User: The target is a bacterial GIY-YIG domain-containing protein, and the binder is a nanobody.

Target sequence: MERGGWTYIMTNKPRGVLYIGVTAHLAARVAQHREGLGSAFCRRYNLQRLVLAEPHSSIEEAIAREKALKAWKRAWKVALIEKVNPCWHDLADDIGLAS

Starting nanobody: QVQLQESGGGLVQPGGSLRLSCAASGFTSSSNVMSWVRQAPGEGREWVSTIFGRVGIMYYADSVEGRFTIARDNVKNTLYLLMDSLKSDDTAVYYCARFVFSIDTGDYYYWGQGTQVTVSS

What is the site like?

Advisor: It spans the target's strand residues Trp6 and Leu52 to Pro55, helical patches around Leu26, Val84 and Asp94, and the N-terminus. The nanobody's CDR2 loop faces target Val84, Leu91 and Asp94, while CDR3 covers target Trp6, Leu26 and the N-terminus. Numbering runs sequentially along each chain, without an antibody scheme. All structures are computed, and each effect reflects how a predicted interface is rated, not a measurement.

User: What does the first candidate, D107A/Y110L, do?

Advisor: Predicted binding is reduced. Binder Asp107 rests against target His25 and Leu26 and hydrogen-bonds to the Leu26 backbone, which alanine's side chain cannot do. Binder Leu110 also loses the tyrosine's contact with target Met1, so either substitution could be responsible.

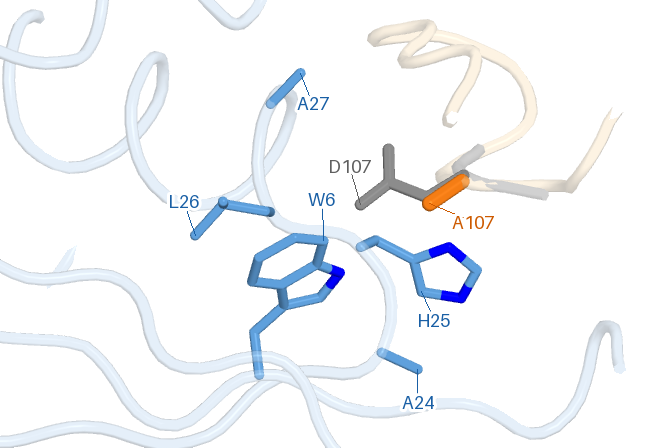
D107A near target His25 and Leu26, with the old side chain gray, the new one orange and target residues blue. Here and below, any dashes link polar atoms that lie close in one sampled model; the text counts only contacts that most of the models share.

User: And F52I/F101I?

Advisor: It scores far below the start. Binder Phe52 lies against target Ala53, Leu91 and Asp94, and binder Phe101 against target Trp6, Leu26, Ala27 and Ile95. The candidate cannot be placed reliably, so it is only an inference that isoleucines cover these largely nonpolar patches less well than rings.

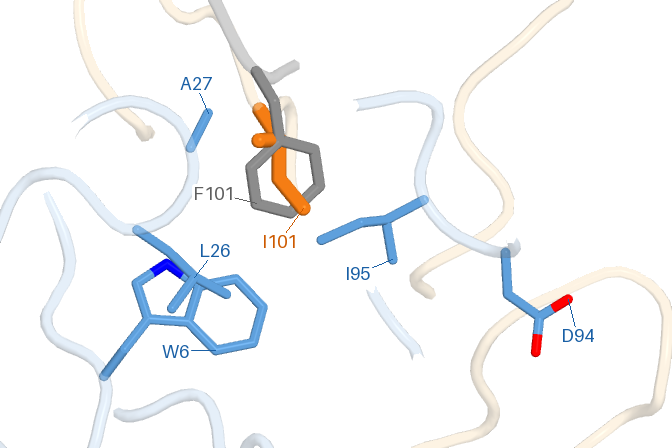
F101I beside target Trp6, Leu26 and Ile95.

User: What about F52L/S102E?

Advisor: The predicted effect is negative. Binder Leu52 keeps only target Leu91, and neighboring Gly53 and Arg54 lose contacts around target Asp94. Binder Glu102 finds no lasting partner. The ring at 52 may help seat CDR2.

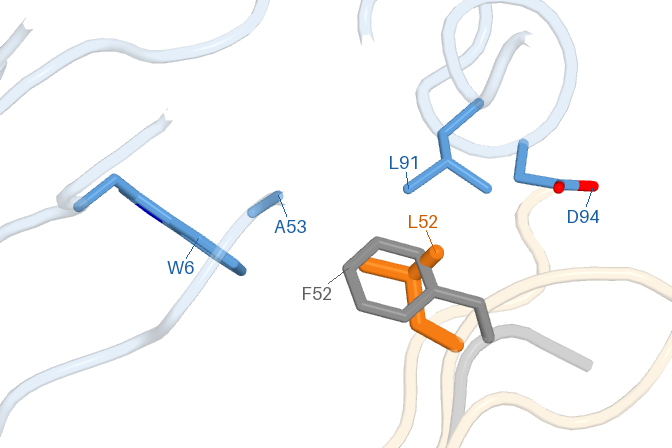
F52L among target Ala53, Leu91 and Asp94.

User: How does V55T/I103V fare?

Advisor: Predicted binding is improved, making this the running best. Binder Thr55 keeps the backbone hydrogen bond to target Asp94, adds another through its hydroxyl, and reaches target His89. Binder Val103 stays on target Ala27, trading Ala31 and Leu97 for Ala28. A hydroxyl plausibly suits the nearby carboxylate, though either substitution may supply the gain.

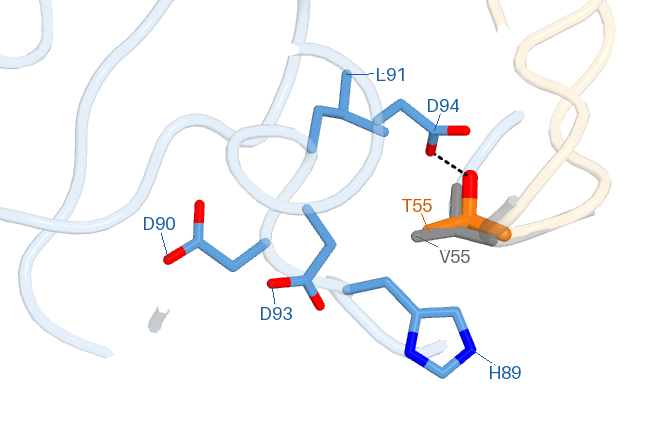
V55T beside target His89 and Asp94.

User: What happens with S35R/F52N on that design?

Advisor: Predicted binding is sharply reduced, and no trustworthy complex emerges. Small, polar asparagine probably cannot replace binder Phe52 against target Trp6, Ala53, Leu91 and Asp94. Binder Ser35 has no stable contact, but a long arginine there might crowd the interface.

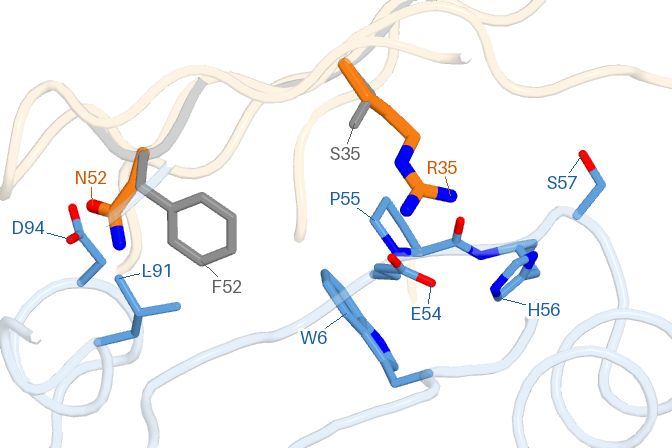
S35R/F52N laid onto the earlier pose, near target Trp6, Pro55 and Leu91.

User: And I57T/V103L?

Advisor: This scores below the running best. Binder Ile57 touches target Val84, Asn85 and Leu91, whereas the more polar threonine keeps only Val84. Binder Leu103 leaves target Ala27 and Ala28 for Leu97. Poorer nonpolar fit at either position could explain it.

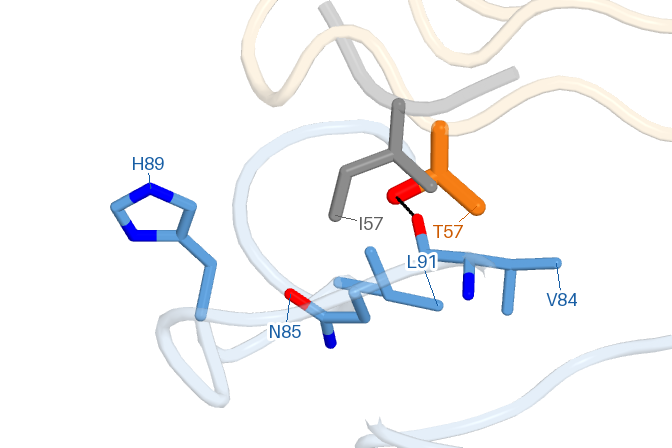
I57T near target Val84, Asn85 and Leu91.

User: What comes of F99H/S102D/Y108K/Y109I?

Advisor: Predicted binding is essentially unchanged. Binder His99 meets target Trp6 as phenylalanine does, and binder positions 102 and 108 are peripheral before and after. Binder Ile109 gives up the tyrosine's contacts with target Glu2, Arg3 and Gly4, suggesting these are dispensable here. The running best stays.

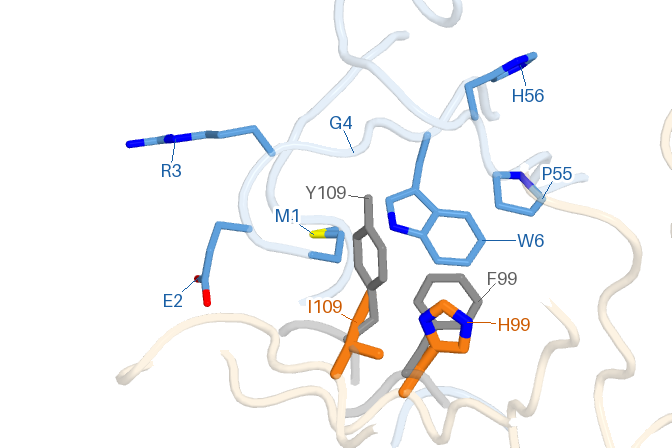
F99H/Y109I with target Glu2, Arg3, Gly4 and Trp6.

User: How about F99G/V103I?

Advisor: The predicted effect is negative. With no side chain, binder Gly99 loses target Trp6, while binder Ile103 no longer holds target Ala27 and Ala28. The salt bridge from binder Arg45 to target Glu2 also goes. Glycine may leave a gap or loosen CDR3.

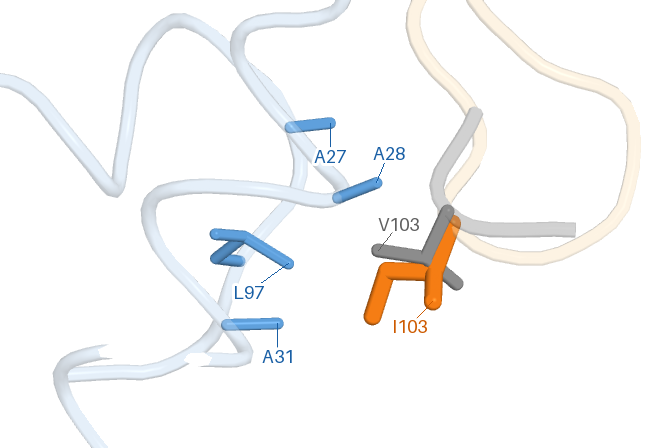
V103I near target Ala27, Ala28 and Ala31.

User: What does G53S/I57V do?

Advisor: It scores about level with the running best and is not kept. Binder position 53 bonds to target Asp94 through its backbone, which serine preserves. Binder Val57, though shorter than isoleucine, still reaches target Val84, Asn85 and Leu91.

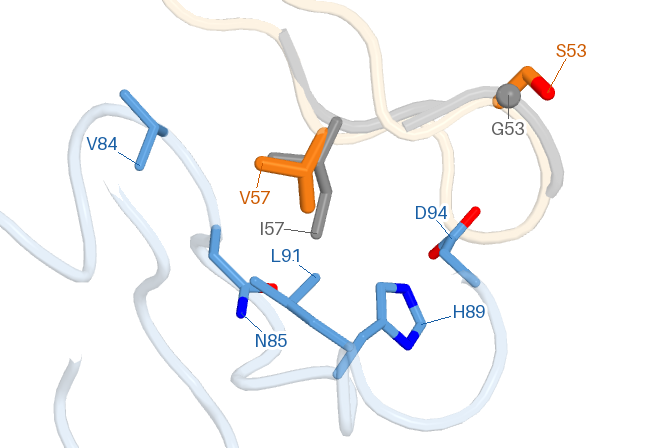
G53S/I57V with target Val84, Leu91 and Asp94.

User: And T50M/F52I/G106W/Y109V?

Advisor: Predicted binding is reduced. Binder Met50 adds target Trp6, and binder Trp106 settles against target Arg3, Ala24 and His25. However, binder Ile52 loses target Trp6 and Ala53, CDR2 loses hydrogen bonds to target Asp94, and binder Val109 only grazes the N-terminus. The added bulk apparently fails to offset these losses.

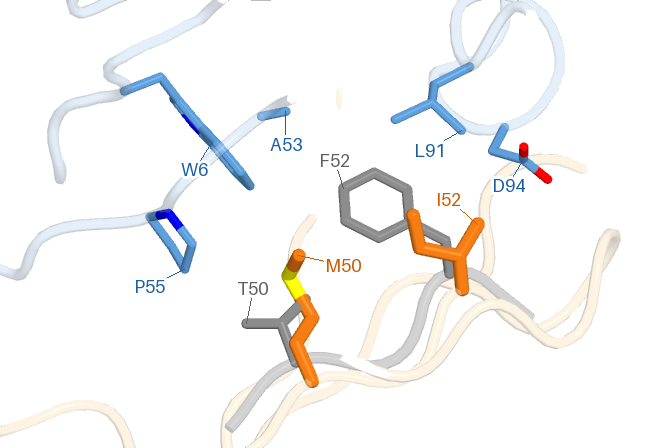
T50M/F52I among target Trp6, Pro55, Leu91 and Asp94.

User: Where does N32S/G53S/F99H/Y109I land?

Advisor: About even with the running best, which stays. Binder Ser32 replaces a backbone hydrogen bond to target Asp94 with a side-chain one. Binder Ser53 and His99 preserve contacts with target Asp94 and Trp6, respectively, while binder Ile109 largely withdraws from the N-terminus.

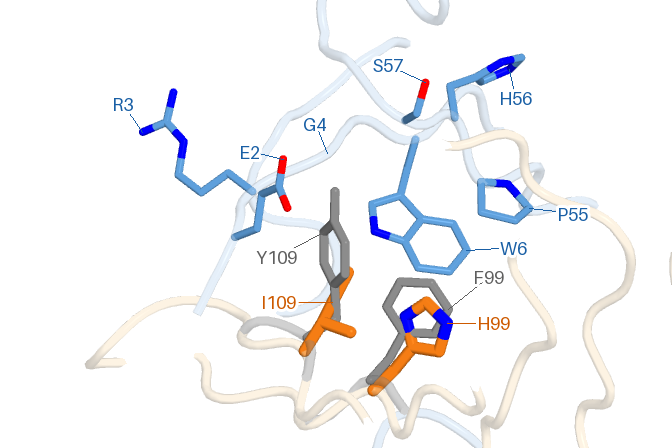
F99H/Y109I near target Glu2, Trp6 and Pro55.

User: What about I57F/Y109S?

Advisor: The predicted effect is strongly negative. Binder Phe57 adds target Leu52, but binder Phe52 loses target Leu91, perhaps crowded by the new ring. Binder Ser109 sheds the tyrosine's N-terminal contacts, and binder Asp107 loses target His25 and Ala27, so both loops are disturbed.

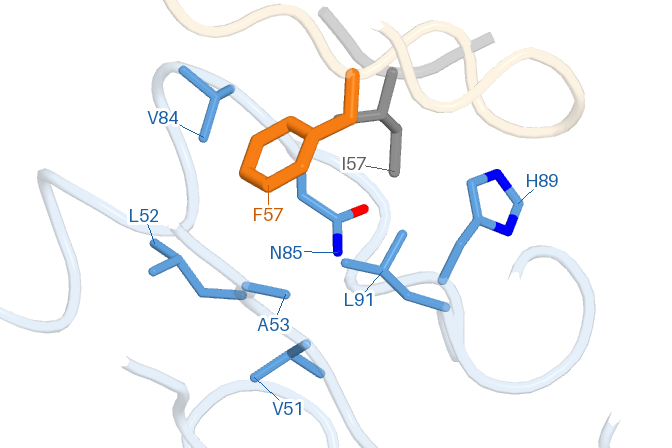
I57F beside target Leu52, Val84 and Leu91.

User: And F52K/Y110W?

Advisor: It scores far below the running best, with no dependable pose to inspect. Lysine would put a charge where binder Phe52 meets nonpolar target Trp6 and Leu91, a likely penalty despite nearby Asp94. The effect of replacing binder Tyr110, which touches target Met1, cannot be separated.

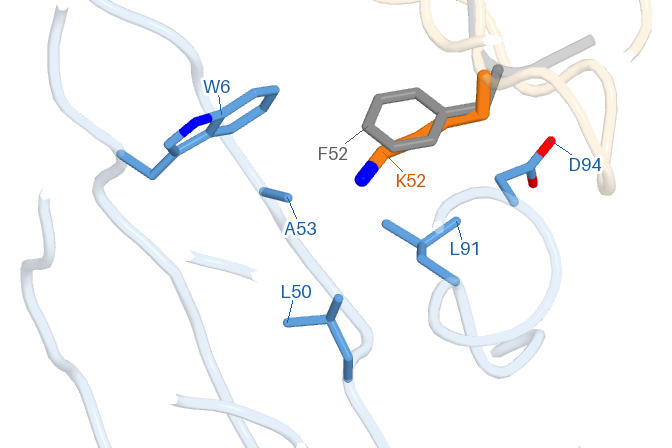
F52K laid onto the earlier pose, among target Trp6, Leu91 and Asp94.

User: How does I57F/Y59F compare?

Advisor: Predicted binding is reduced. Lacking tyrosine's hydroxyl, binder Phe59 loses the hydrogen bond to the target's Ala53 backbone and lies against Val84 and Leu91. Binder Phe57 exchanges target Val84 for His89. The missing bond, the extra bulk or both may matter.

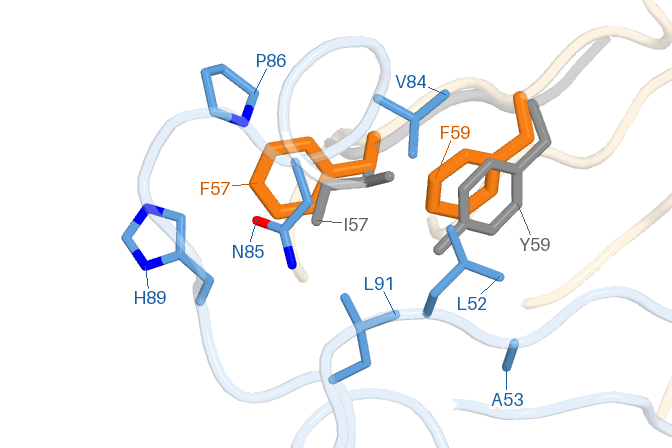
I57F/Y59F with target Ala53, Val84, His89 and Leu91.

User: What happens with G53V/I57V/M58I/T105R?

Advisor: This candidate scores above the running best and replaces it. The substituted residues' contacts stay the same and do not explain why. Elsewhere, binder Trp47 and Tyr109 gain hydrogen bonds to target Ser57 and Glu2, respectively, and binder Phe99 reaches target Pro55, hinting at a subtle reseating.

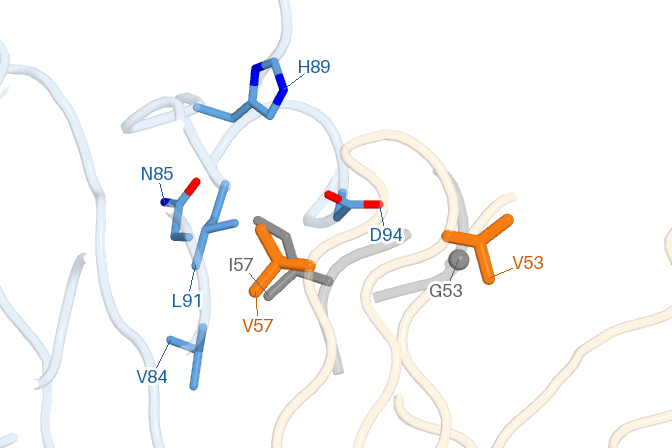
G53V/I57V near target Val84, Leu91 and Asp94.

User: And S29I/Y109I on top of that?

Advisor: The predicted effect is positive, and both substitutions carry forward. Binder position 29 remains off the interface, while binder Ile109 gives up hydrogen bonds to target Glu2. The gain may be indirect, since binder Arg54 now forms salt bridges with target Asp93 and Asp94.

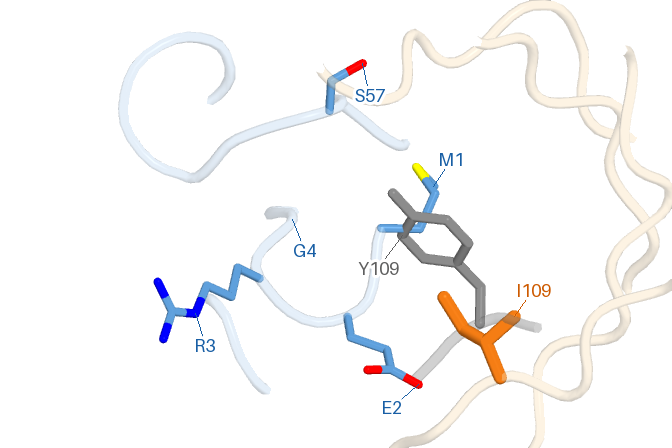
Y109I beside target Met1, Glu2 and Arg3.

User: What does V57G/F99W do?

Advisor: Predicted binding is about unchanged, so neither is kept. Binder Gly57 loses target Asn85 and Leu91 and merely brushes Val84, while binder Trp99 stays on target Trp6. New contacts elsewhere, including binder Phe52 with target Ala53, may compensate.

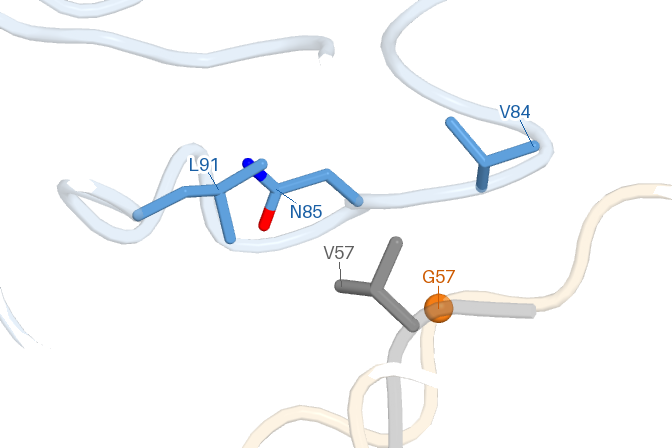
V57G near target Val84, Asn85 and Leu91.

User: How about F101L/V103I?

Advisor: Predicted binding is greatly reduced. Binder Leu101 keeps target Trp6 and Ile95 but loses Leu26, and binder Arg54 loses its salt bridge to target Asp94. Binder Ile103 adds target Leu97 and restores the starting residue, so the missing ring is the likelier cause, though it is not isolated.

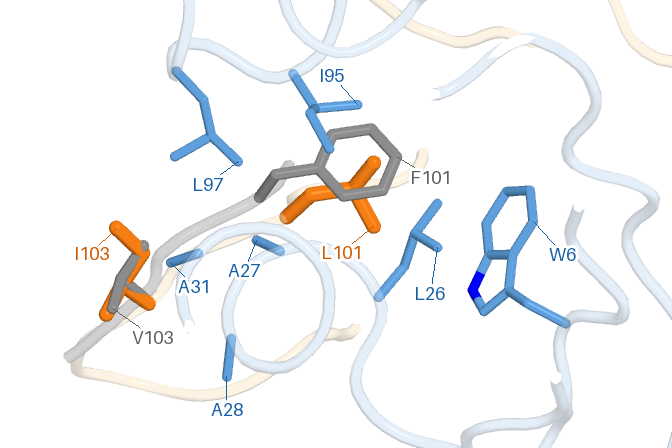
F101L/V103I among target Trp6, Leu26, Ile95 and Leu97.

User: And F99L/D107R?

Advisor: The predicted effect is roughly neutral, leaving the running best in place. Binder Leu99 still meets target Trp6, so a ring seems optional there. Binder Arg107 loses the aspartate's hydrogen bonds to the target's Leu26 and Ala27 backbone, suggesting they are not essential in this design.

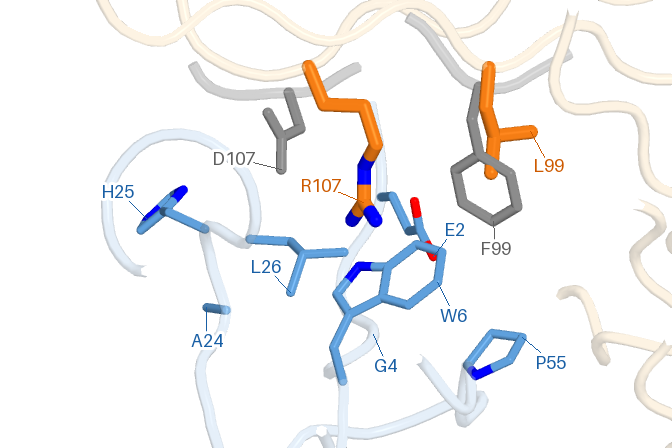
F99L/D107R with target Trp6, His25 and Leu26.

User: Which design is best overall?

Advisor: The one carrying S29I/G53V/V55T/I57V/M58I/I103V/T105R/Y109I. It scores far above the start, with a confidently predicted interface.

Its sequence: QVQLQESGGGLVQPGGSLRLSCAASGFTISSNVMSWVRQAPGEGREWVSTIFVRTGVIYYADSVEGRFTIARDNVKNTLYLLMDSLKSDDTAVYYCARFVFSVDRGDYIYWGQGTQVTVSS

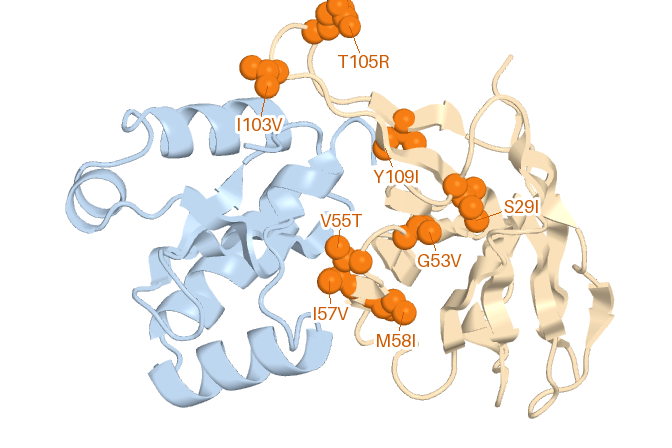
The final complex, with the target pale blue, the binder pale orange and side chains that differ from the start as orange spheres.

User: What does this target want from a binder?

Advisor: The predictions favor phenylalanine at binder position 52, against target Leu91 and Asp94, and at 101, against target Trp6, Leu26 and Ile95. Every candidate replacing either scores lower, although substitutions always come in groups. Around that core, they favor binder Arg54 for the target's acidic Asp93 and Asp94, binder Thr55 by target His89, binder Tyr59 for the target's Ala53 backbone, and a compact binder Val103 against target Ala27 and Ala31.

Binder position 99 appears to need a side chain that reaches target Trp6, whether phenylalanine, histidine, tryptophan or leucine. Valine or isoleucine suits binder position 57, and a close hold on the target's N-terminus seems optional. The predictions argue most against losing the core rings, and more tentatively against phenylalanine or threonine at 57, glycine at 99, and removing the hydroxyl at 59.